# Substitutions in a minibinder against the ribonuclease R winged-helix domain

The binder covered a largely helical surface of the ribonuclease R winged-helix domain from Eubacteriales, where aliphatic and aromatic side chains lay among polar and charged ones. The 85-residue minibinder met this surface with two helices. All structures and binding effects described here came from computation, and none was measured experimentally.

Target sequence: MFLWYPQWTRGHACPLRVSHEESNLTFLLQKNEPTGSWTFKEMFEQAGLTVGTAAIGRNLKMMDSHGYTVQVANKGRVLTDLGLEKASQNQAMYTALNLLIYQQRCIEWNAQAEGILEYSATYAAIHEEILNAVRQHDPQLAAHLIKSHLLDIIHEIEKNTGTV

Starting binder sequence: MSRSSRKSKEEVAALNNELSAAVEPLKKVAEKLEKLIKAYKKALKKGGDDDSEEEEKELKKAIKQGQQEHLKALRRIVELIPKLV

Here is the predicted structure of the unmutated complex.
């Protein structure tokens, strides 16, 4: 399951609130077909949430007014071009957050091998900056910070292992 | 340079799948390095006999290979992130 939605509960406080709008954008991107309210309800339930079809319907009408979705008669809703752009930006941010867990573990173990010891204090700061960009719904800033962070790590590893 | 060009639904889905697939090797590297470095530190504490020195050498080689896998995974992810924004 590649959806990143409030199932991030591994015993740590999840620092993000994912709105129903953001979840619906992700679901529509995944489904690739007109999608009705009961299908959204099932997808929320698979993510561990109970949301009524009336609430889903209200959220979808609001998304229509924002220009993200349009109803296909009797079949449900699809993303507009604007909705697709928004969903793509959200997906990039959530995928980047998933990688932070694995990247932190890699950095910690590389530091134990005498590779990246000087780096540990700045990791906490940049991770918090990335999370703040996501909280503020700034996908361009989040993507910039993530790329910069990964490039810094790449350069540090290359320095400690030699340039190939 | 410009990121204003619109992507088709199929192109967006393909990019998102590529990014998810690129993150999976990073997870595997994290698990691999954890095991190798724990074993390496244990071998260092034993130190001083021929069996321990050979184990240290083999583990150091495997850790360096894991670090190269880490770099490869990061470089791939760095290529993909700008394409989604």
């Amino acid at each position: 399951m590649f959806l990143w939605y409030p199932q991030w509960t591994r015993g740590h406080a999840c620092p993000l609130r994912v709105s129903h709008e953001e979840s619906n954008l992700t679901f529509l991107l995944q489904k690739n077909e007109p999608t009705g309210s009961w299908t959204f309800k099932e997808m929320f339930e698979q993510a561990g949430l109970t949301v009524g079809t009336a609430a889903i319907g209200r959220n979808l009408k609001m998304m229509d007014s924002h220009g993200y979705t349009v109803q296909v008669a009797n079949k449900g809703r699809v993303l507009t071009d604007l909705g697709l752009e928004k969903a793509s930006q959200n997906q990039a941010m959530y995928t980047a957050l998933n990688l932070l867990i694995y990247q932190q573990r890699c950095i910690e173990w590389n530091a134990q091998a005498e590779g990246i010891l000087e780096y540990s204090a700045t990791y906490a700061a940049i991770h918090e900056e990335i999370l703040n960009a996501v909280r503020q719904h700034d996908p361009q800033l989040a993507a910039h910070l993530i790329k910069s962070h990964l490039l810094d790590i790449i350069h540090e590893i290359e320095k400690n292992t030699g340039t190939v | 340079m410009s990121r204003s060009s619109r992507k088709s639904k199929e192109e967006v889905a393909a990019l998102n799948n590529e990014l998810s697939a690129a993150v999976e090797p990073l997870k595997k590297v994290a698990e691999k390095l954890e095991k190798l470095i724990k074993a390496y530190k244990k071998a260092l504490k034993k130190g001083g006999d021929d069996d321990s020195e050979e184990e240290e050498k083999e583990l150091k080689k495997a850790i360096k290979q894991g670090q190269q896998e880490h770099l490869k995974a990061l470089r791939r992810i760095v290529e993909l992130i700008p394409k989604l924004v």

A script chose the substitutions, all of them in the binder. Each mutant was built from the best design so far, called the incumbent, and compared with it.

## 1. H70Y/L84I

H70Y/L84I was predicted to weaken binding greatly, and the starting design remained the incumbent. In binder helix 2, His70 had hydrogen-bonded to target Gln103 and packed against Cys106 and Ile157, while Leu84 had contacted target Ala92 and made a backbone hydrogen bond to Ser88. The mutant could not be placed reliably. Tyrosine may have been too long to reproduce the histidine's hydrogen bond, although either substitution could have been responsible.

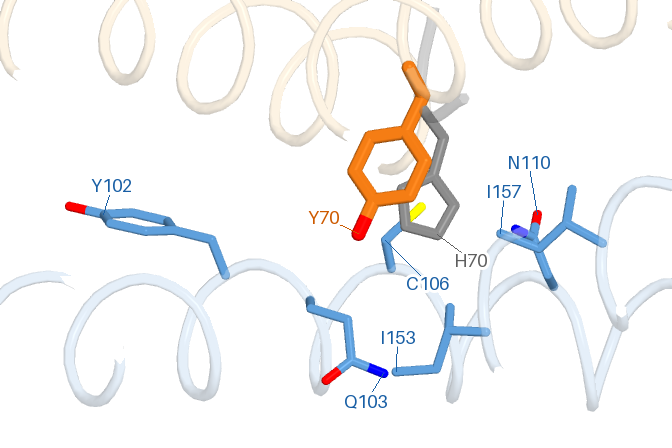
H70Y near target Gln103, Cys106 and Ile157, with the old side chain in gray, the new one in orange and target residues in blue. In every panel, a dashed line is a polar contact in that particular model; the description keeps to bonds found in a majority of the models.

## 2. E31D/L33Y

E31D/L33Y was predicted to strengthen binding and became the incumbent. In binder helix 1, Glu31 had only grazed target Arg105, whereas Asp31 formed a salt bridge with it. Leu33 had scarcely reached target Asn110, but Tyr33 packed against Cys106, Trp109 and Asn110. Binder Ala30 also gained contact with Arg105. Both a better-placed carboxylate and a broad aromatic ring plausibly helped.

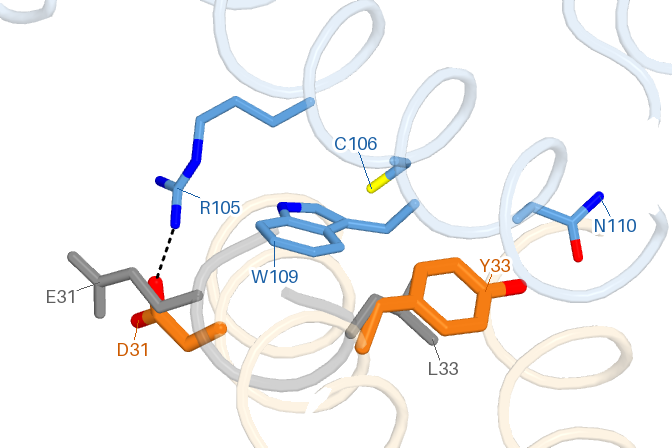
E31D and L33Y with target Arg105, Cys106, Trp109 and Asn110.

## 3. L71M/L84W

With L71M/L84W, predicted binding was essentially unchanged, and the incumbent was retained. Binder Met71 covered target Ile154, Ile157 and Glu158, as leucine had. Binder Leu84 had only brushed target Ala92 in the incumbent, while Trp84 packed against Ala92 and Ala96. Elsewhere, binder Ile37 gained target Gln112, and binder Tyr40 and Lys60 reached target Ile116. The added contact brought no evident benefit.

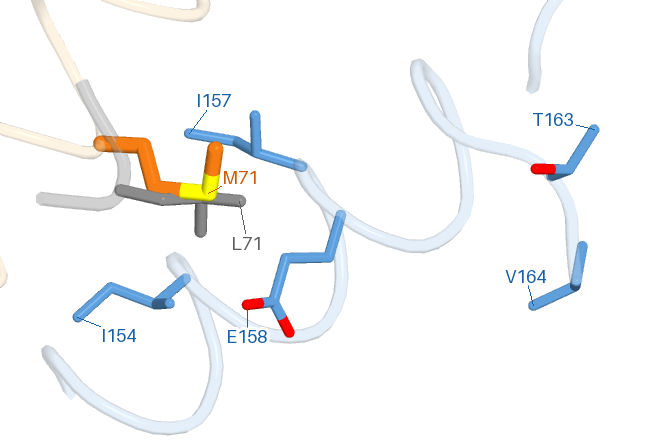
L71M beside target Ile154, Ile157 and Glu158.

## 4. K27I/R75W

A large destabilization of the complex was predicted for K27I/R75W, which was discarded. Lys27 in binder helix 1 had lain against target Tyr102, and Arg75 in helix 2 had formed a salt bridge with target Glu158. No dependable binding mode emerged. Tryptophan could not supply that charge pairing, and isoleucine lacked lysine's reach, so either loss might have mattered.

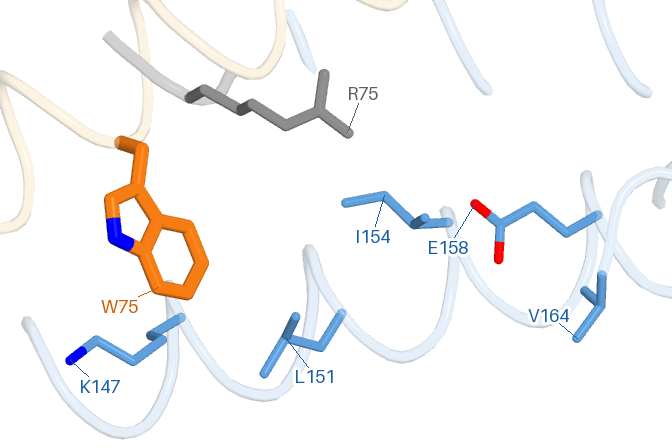
R75W near target Leu151, Ile154 and Glu158.

## 5. A30P/L74I

A30P/L74I was predicted to weaken binding sharply and was not kept. Binder Pro30 still touched target Arg105, as alanine had. Binder Ile74 retained target Ile153 and Ile154 but exchanged Gln103 for Leu150. The backbone hydrogen bond from binder Leu84 to target Ser88 returned, yet binder Val23 lost target Leu99, and binder Leu26 lost target Tyr102 and Gln103. Proline lacks the amide hydrogen needed within a helix and may have distorted helix 1, though its effect was not isolated.

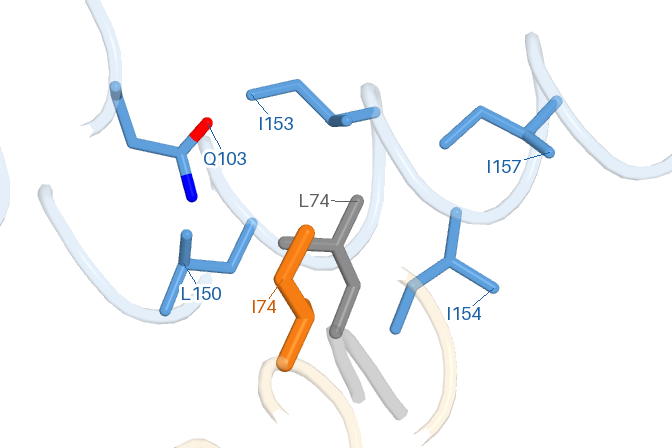
L74I among target Gln103, Leu150, Ile153 and Ile154.

## 6. V29Y/I77F

The V29Y/I77F mutant was predicted to destabilize the complex severely, leaving the incumbent in place. Binder Val29 had packed against target Cys106, but Tyr29 found no consistent partner. Binder Phe77 kept isoleucine's contacts with target Leu99 and Leu150 and added Thr95 and Ala96. The hydrogen bond between binder His70 and target Gln103 disappeared, suggesting that the extra bulk at one or both sites disturbed the neighboring fit.

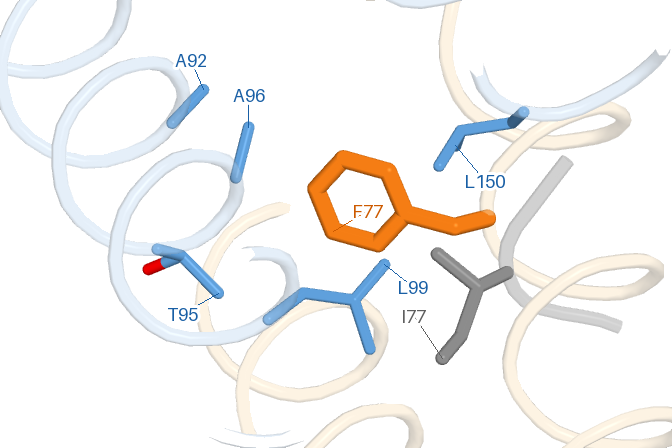
I77F with target Thr95, Ala96, Leu99 and Leu150.

## 7. N16T/I81L

N16T/I81L was predicted to stabilize the complex and was carried forward. Asn16 in binder helix 1 had only skimmed target Gln91 and Ala92, whereas Thr16 packed against Gln91. In helix 2, Leu81 kept target Ile146 but traded isoleucine's contacts with Ala143 and Lys147 for Ala92 and Thr95. Binder Lys9 gained packing against target Leu29 and hydrogen bonds to the backbone of Leu29 and Lys31. Closer seating of this end of the binder may have outweighed the loss of contacts from binder Val23 to target Leu99 and binder Leu74 to target Gln103.

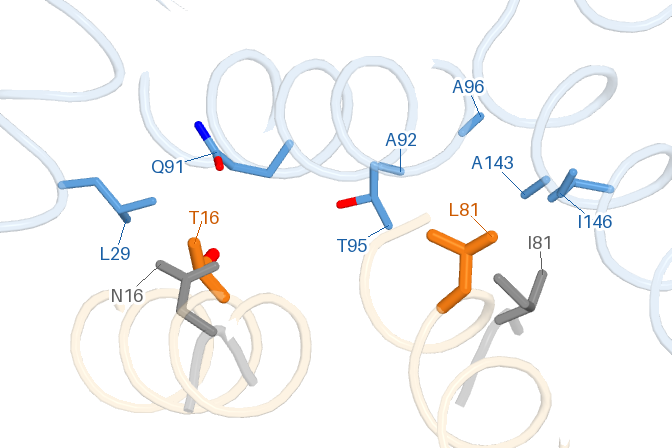
N16T and I81L near target Gln91, Ala92, Thr95, Ala143 and Ile146.

## 8. A13E/E34D

Binding was predicted to weaken substantially with A13E/E34D, so the incumbent stood. Binder position 13 stayed at the margin, near target Leu29. Binder Asp34 preserved the salt bridge to target Arg105 and added one to Arg10, but lost glutamate's packing against Trp109. Nearby, binder Ile37 lost target Ala113, Lys38 lost target Trp109, and Lys41 lost its hydrogen bond to target Gln112. Binder Ile63 did gain Trp109, but the shorter acid may have loosened helix 1 along this patch.

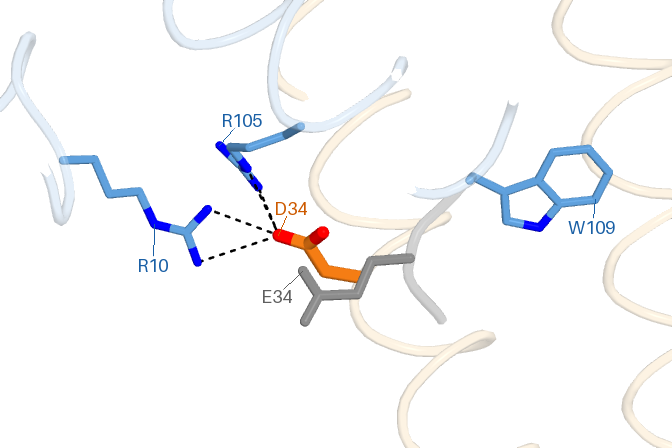
E34D with target Arg10, Arg105 and Trp109.

## 9. T16R/L84H

T16R/L84H was predicted to destabilize the complex markedly and was dropped. Binder Thr16 and Leu84 had both packed against target Gln91, with Leu84 also contacting Ala92 and hydrogen-bonding to Ser88 through the backbone. The mutant's position was too uncertain to assign contacts. Because tryptophan had been tolerated at position 84, size alone was an unlikely explanation there. Histidine's polarity or the long, charged Arg16 may have been at fault.

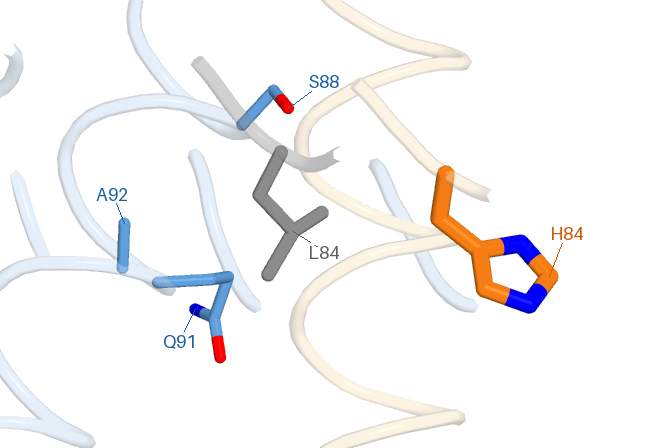
L84H, superimposed on the incumbent's pose, with target Ser88, Gln91 and Ala92.

## 10. R6H/I77M

For R6H/I77M, binding was predicted to weaken considerably, and the incumbent was kept. Arg6, in the binder's N-terminal loop, had formed a salt bridge with target Asp81, whereas the shorter, mostly neutral His6 made no lasting contact. Binder Met77 still met target Leu99 and Leu150. Binder Lys9 lost its hydrogen bond to target Leu29, and binder Leu81 and Leu84 lost target Thr95 and Gln91, respectively. Removing the salt bridge may have loosened this end, although methionine's flexibility could also have contributed.

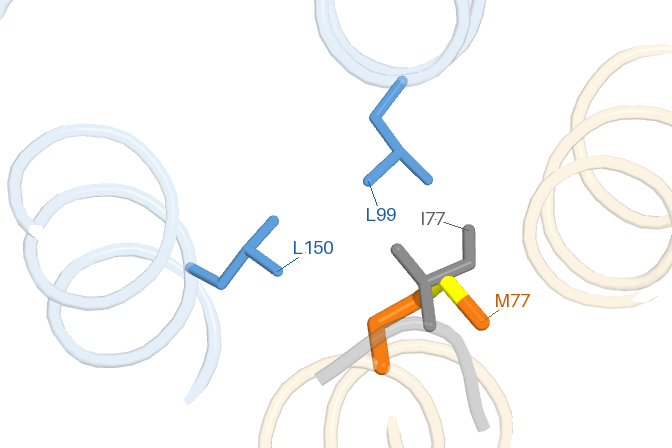
I77M beside target Leu99 and Leu150.

## 11. S8L/I37L

S8L/I37L was predicted to weaken binding drastically and was set aside. Ser8, in the binder's N-terminal loop, had hardly touched target Leu84, while Ile37 in helix 1 had packed against target Trp109 and Ala113. The mutant had no well-defined placement, and the earlier contacts did not explain so large an effect.

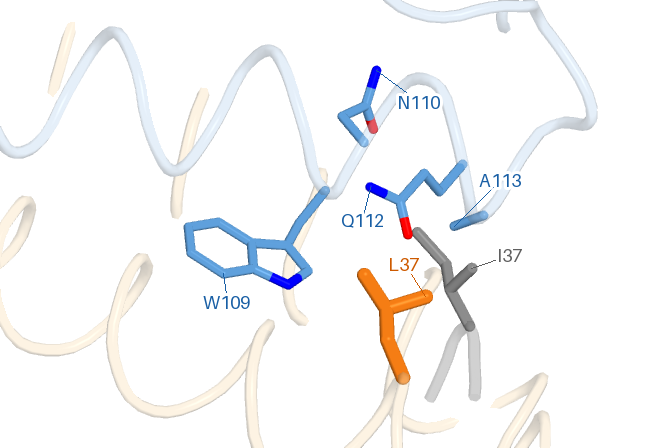
I37L near target Trp109, Gln112 and Ala113.

## 12. A30R/I77Y

A30R/I77Y was predicted to destabilize the complex greatly and was not adopted. Binder Ala30 had lain against target Arg105, and binder Ile77 against target Leu99 and Leu150. No reliable pose was obtained. Arginine would have brought bulk and like charge next to Arg105, while tyrosine would have introduced a large ring and a hydroxyl into a nonpolar site. Either could account for the result.

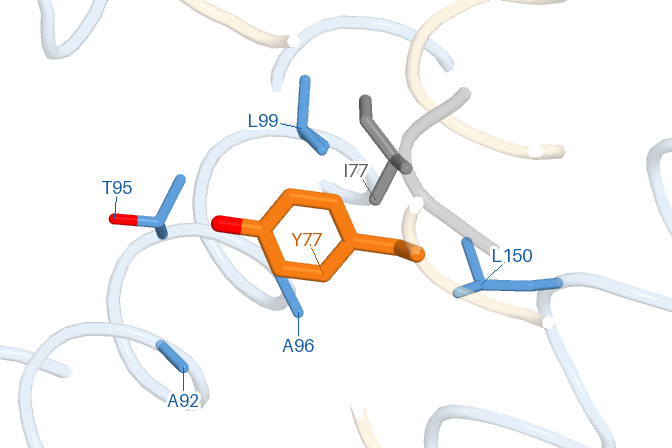
I77Y with target Thr95, Ala96, Leu99 and Leu150.

## 13. V12F/Q67I

The predicted effect of V12F/Q67I was a pronounced weakening of binding, and the incumbent remained. Binder Val12 had nestled among target Leu29, Leu84 and Ser88, of which Phe12 retained only Ser88. Binder Ile67 reached target Ile116, whereas glutamine had grazed Ile157 and Thr161. Binder Val23 regained target Leu99, but binder Lys9 lost its packing on target Leu29 and its hydrogen bonds to the Leu29 and Lys31 backbone. The phenyl ring may have been too large for the valine's niche.

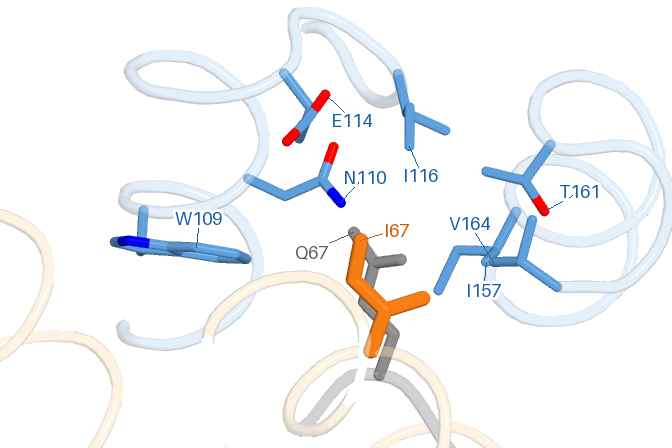
Q67I near target Ile116, Ile157 and Thr161.

## 14. K60D/L71A

K60D/L71A was predicted to strengthen binding and replaced the incumbent. In binder helix 2, Lys60 had lacked a steady partner, and Asp60 only brushed target Ile116. Ala71 kept target Ile154 and Ile157 while giving up Glu158. Binder Arg75 gained packing against Ile154, and binder Val23 recovered target Leu99, although binder Leu81 lost target Thr95 and binder Leu84 lost target Gln91. A smaller residue at position 71 may have let the helix settle closer, but an effect of the charge reversal could not be excluded.

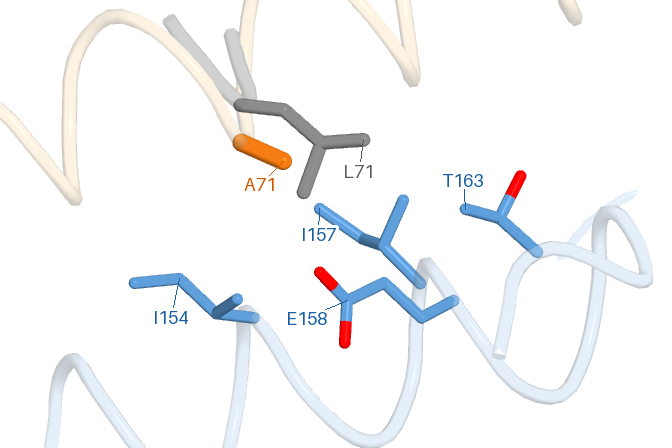
L71A beside target Ile154, Ile157 and Glu158.

## 15. T16N/Y33L

T16N/Y33L, which restored two starting residues, was predicted to weaken binding and was not retained. Binder Asn16 still contacted target Gln91, but binder Leu33 kept only target Cys106, losing Trp109 and Asn110. New contacts, including a hydrogen bond from binder His70 to target Asn110, were accompanied by losses between binder Val12, Ile37 and Leu81 and target Leu29, Gln112 and Ala92, respectively. The result was consistent with a benefit from the aromatic ring, without separating it from that of threonine.

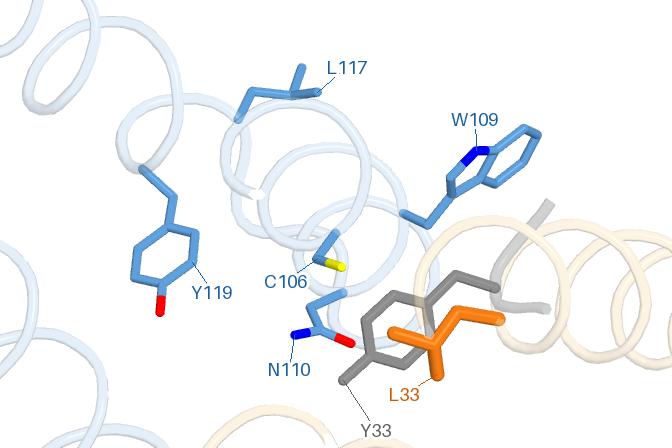
Y33L with target Cys106, Trp109 and Asn110.

## Final design and target preferences

The best design was mutant 14, which carried N16T/E31D/L33Y/K60D/L71A/I81L. It was predicted to bind far more strongly than the starting design, with a confidently modelled interface.

Final binder sequence: MSRSSRKSKEEVAALTNELSAAVEPLKKVADKYEKLIKAYKKALKKGGDDDSEEEEKELDKAIKQGQQEHAKALRRIVELLPKLV

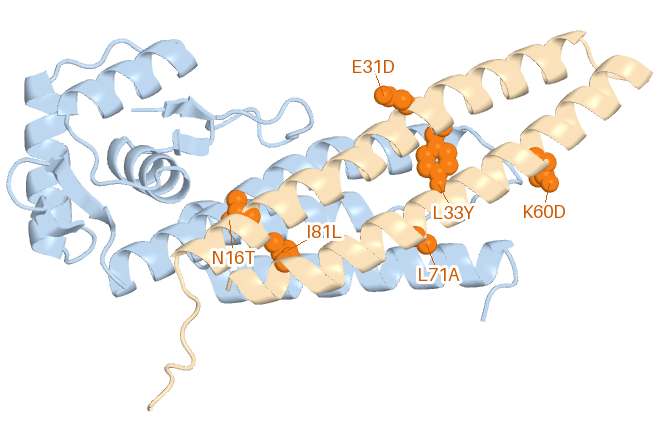
The final complex, with the target in pale blue, the binder in pale orange and side chains differing from the start as orange spheres.

Because substitutions came in pairs, preferences at individual positions were inferences. The predictions favored an aliphatic core, with binder Val23, Leu26, Leu74, Ile77, Val78 and Leu81 covering the surface around target Leu99, Ile146, Leu150 and Ile154. They also favored compact side chains at binder Val12, Thr16, Ala30 and Ala71. Around target Trp109, the preferred binder residues were an aromatic Tyr33, a branched Ile37 and a Glu34 long enough to pack against the ring.

Polar contacts framed this core. Binder Asp31 and Glu34 paired with target Arg105, binder Arg6 with target Asp81, and binder Arg75 with target Glu158. Binder His70 hydrogen-bonded to target Gln103, binder Lys41 to target Gln112, and binder Lys9 to the backbone of target Leu29 and Lys31.

The predictions disfavored mutants that removed these salt bridges, replaced His70 or Ile77, placed proline or arginine at position 30, or put bulky side chains at positions 12, 16 or 29. Overall, they favored close fit and complementary charge over added bulk.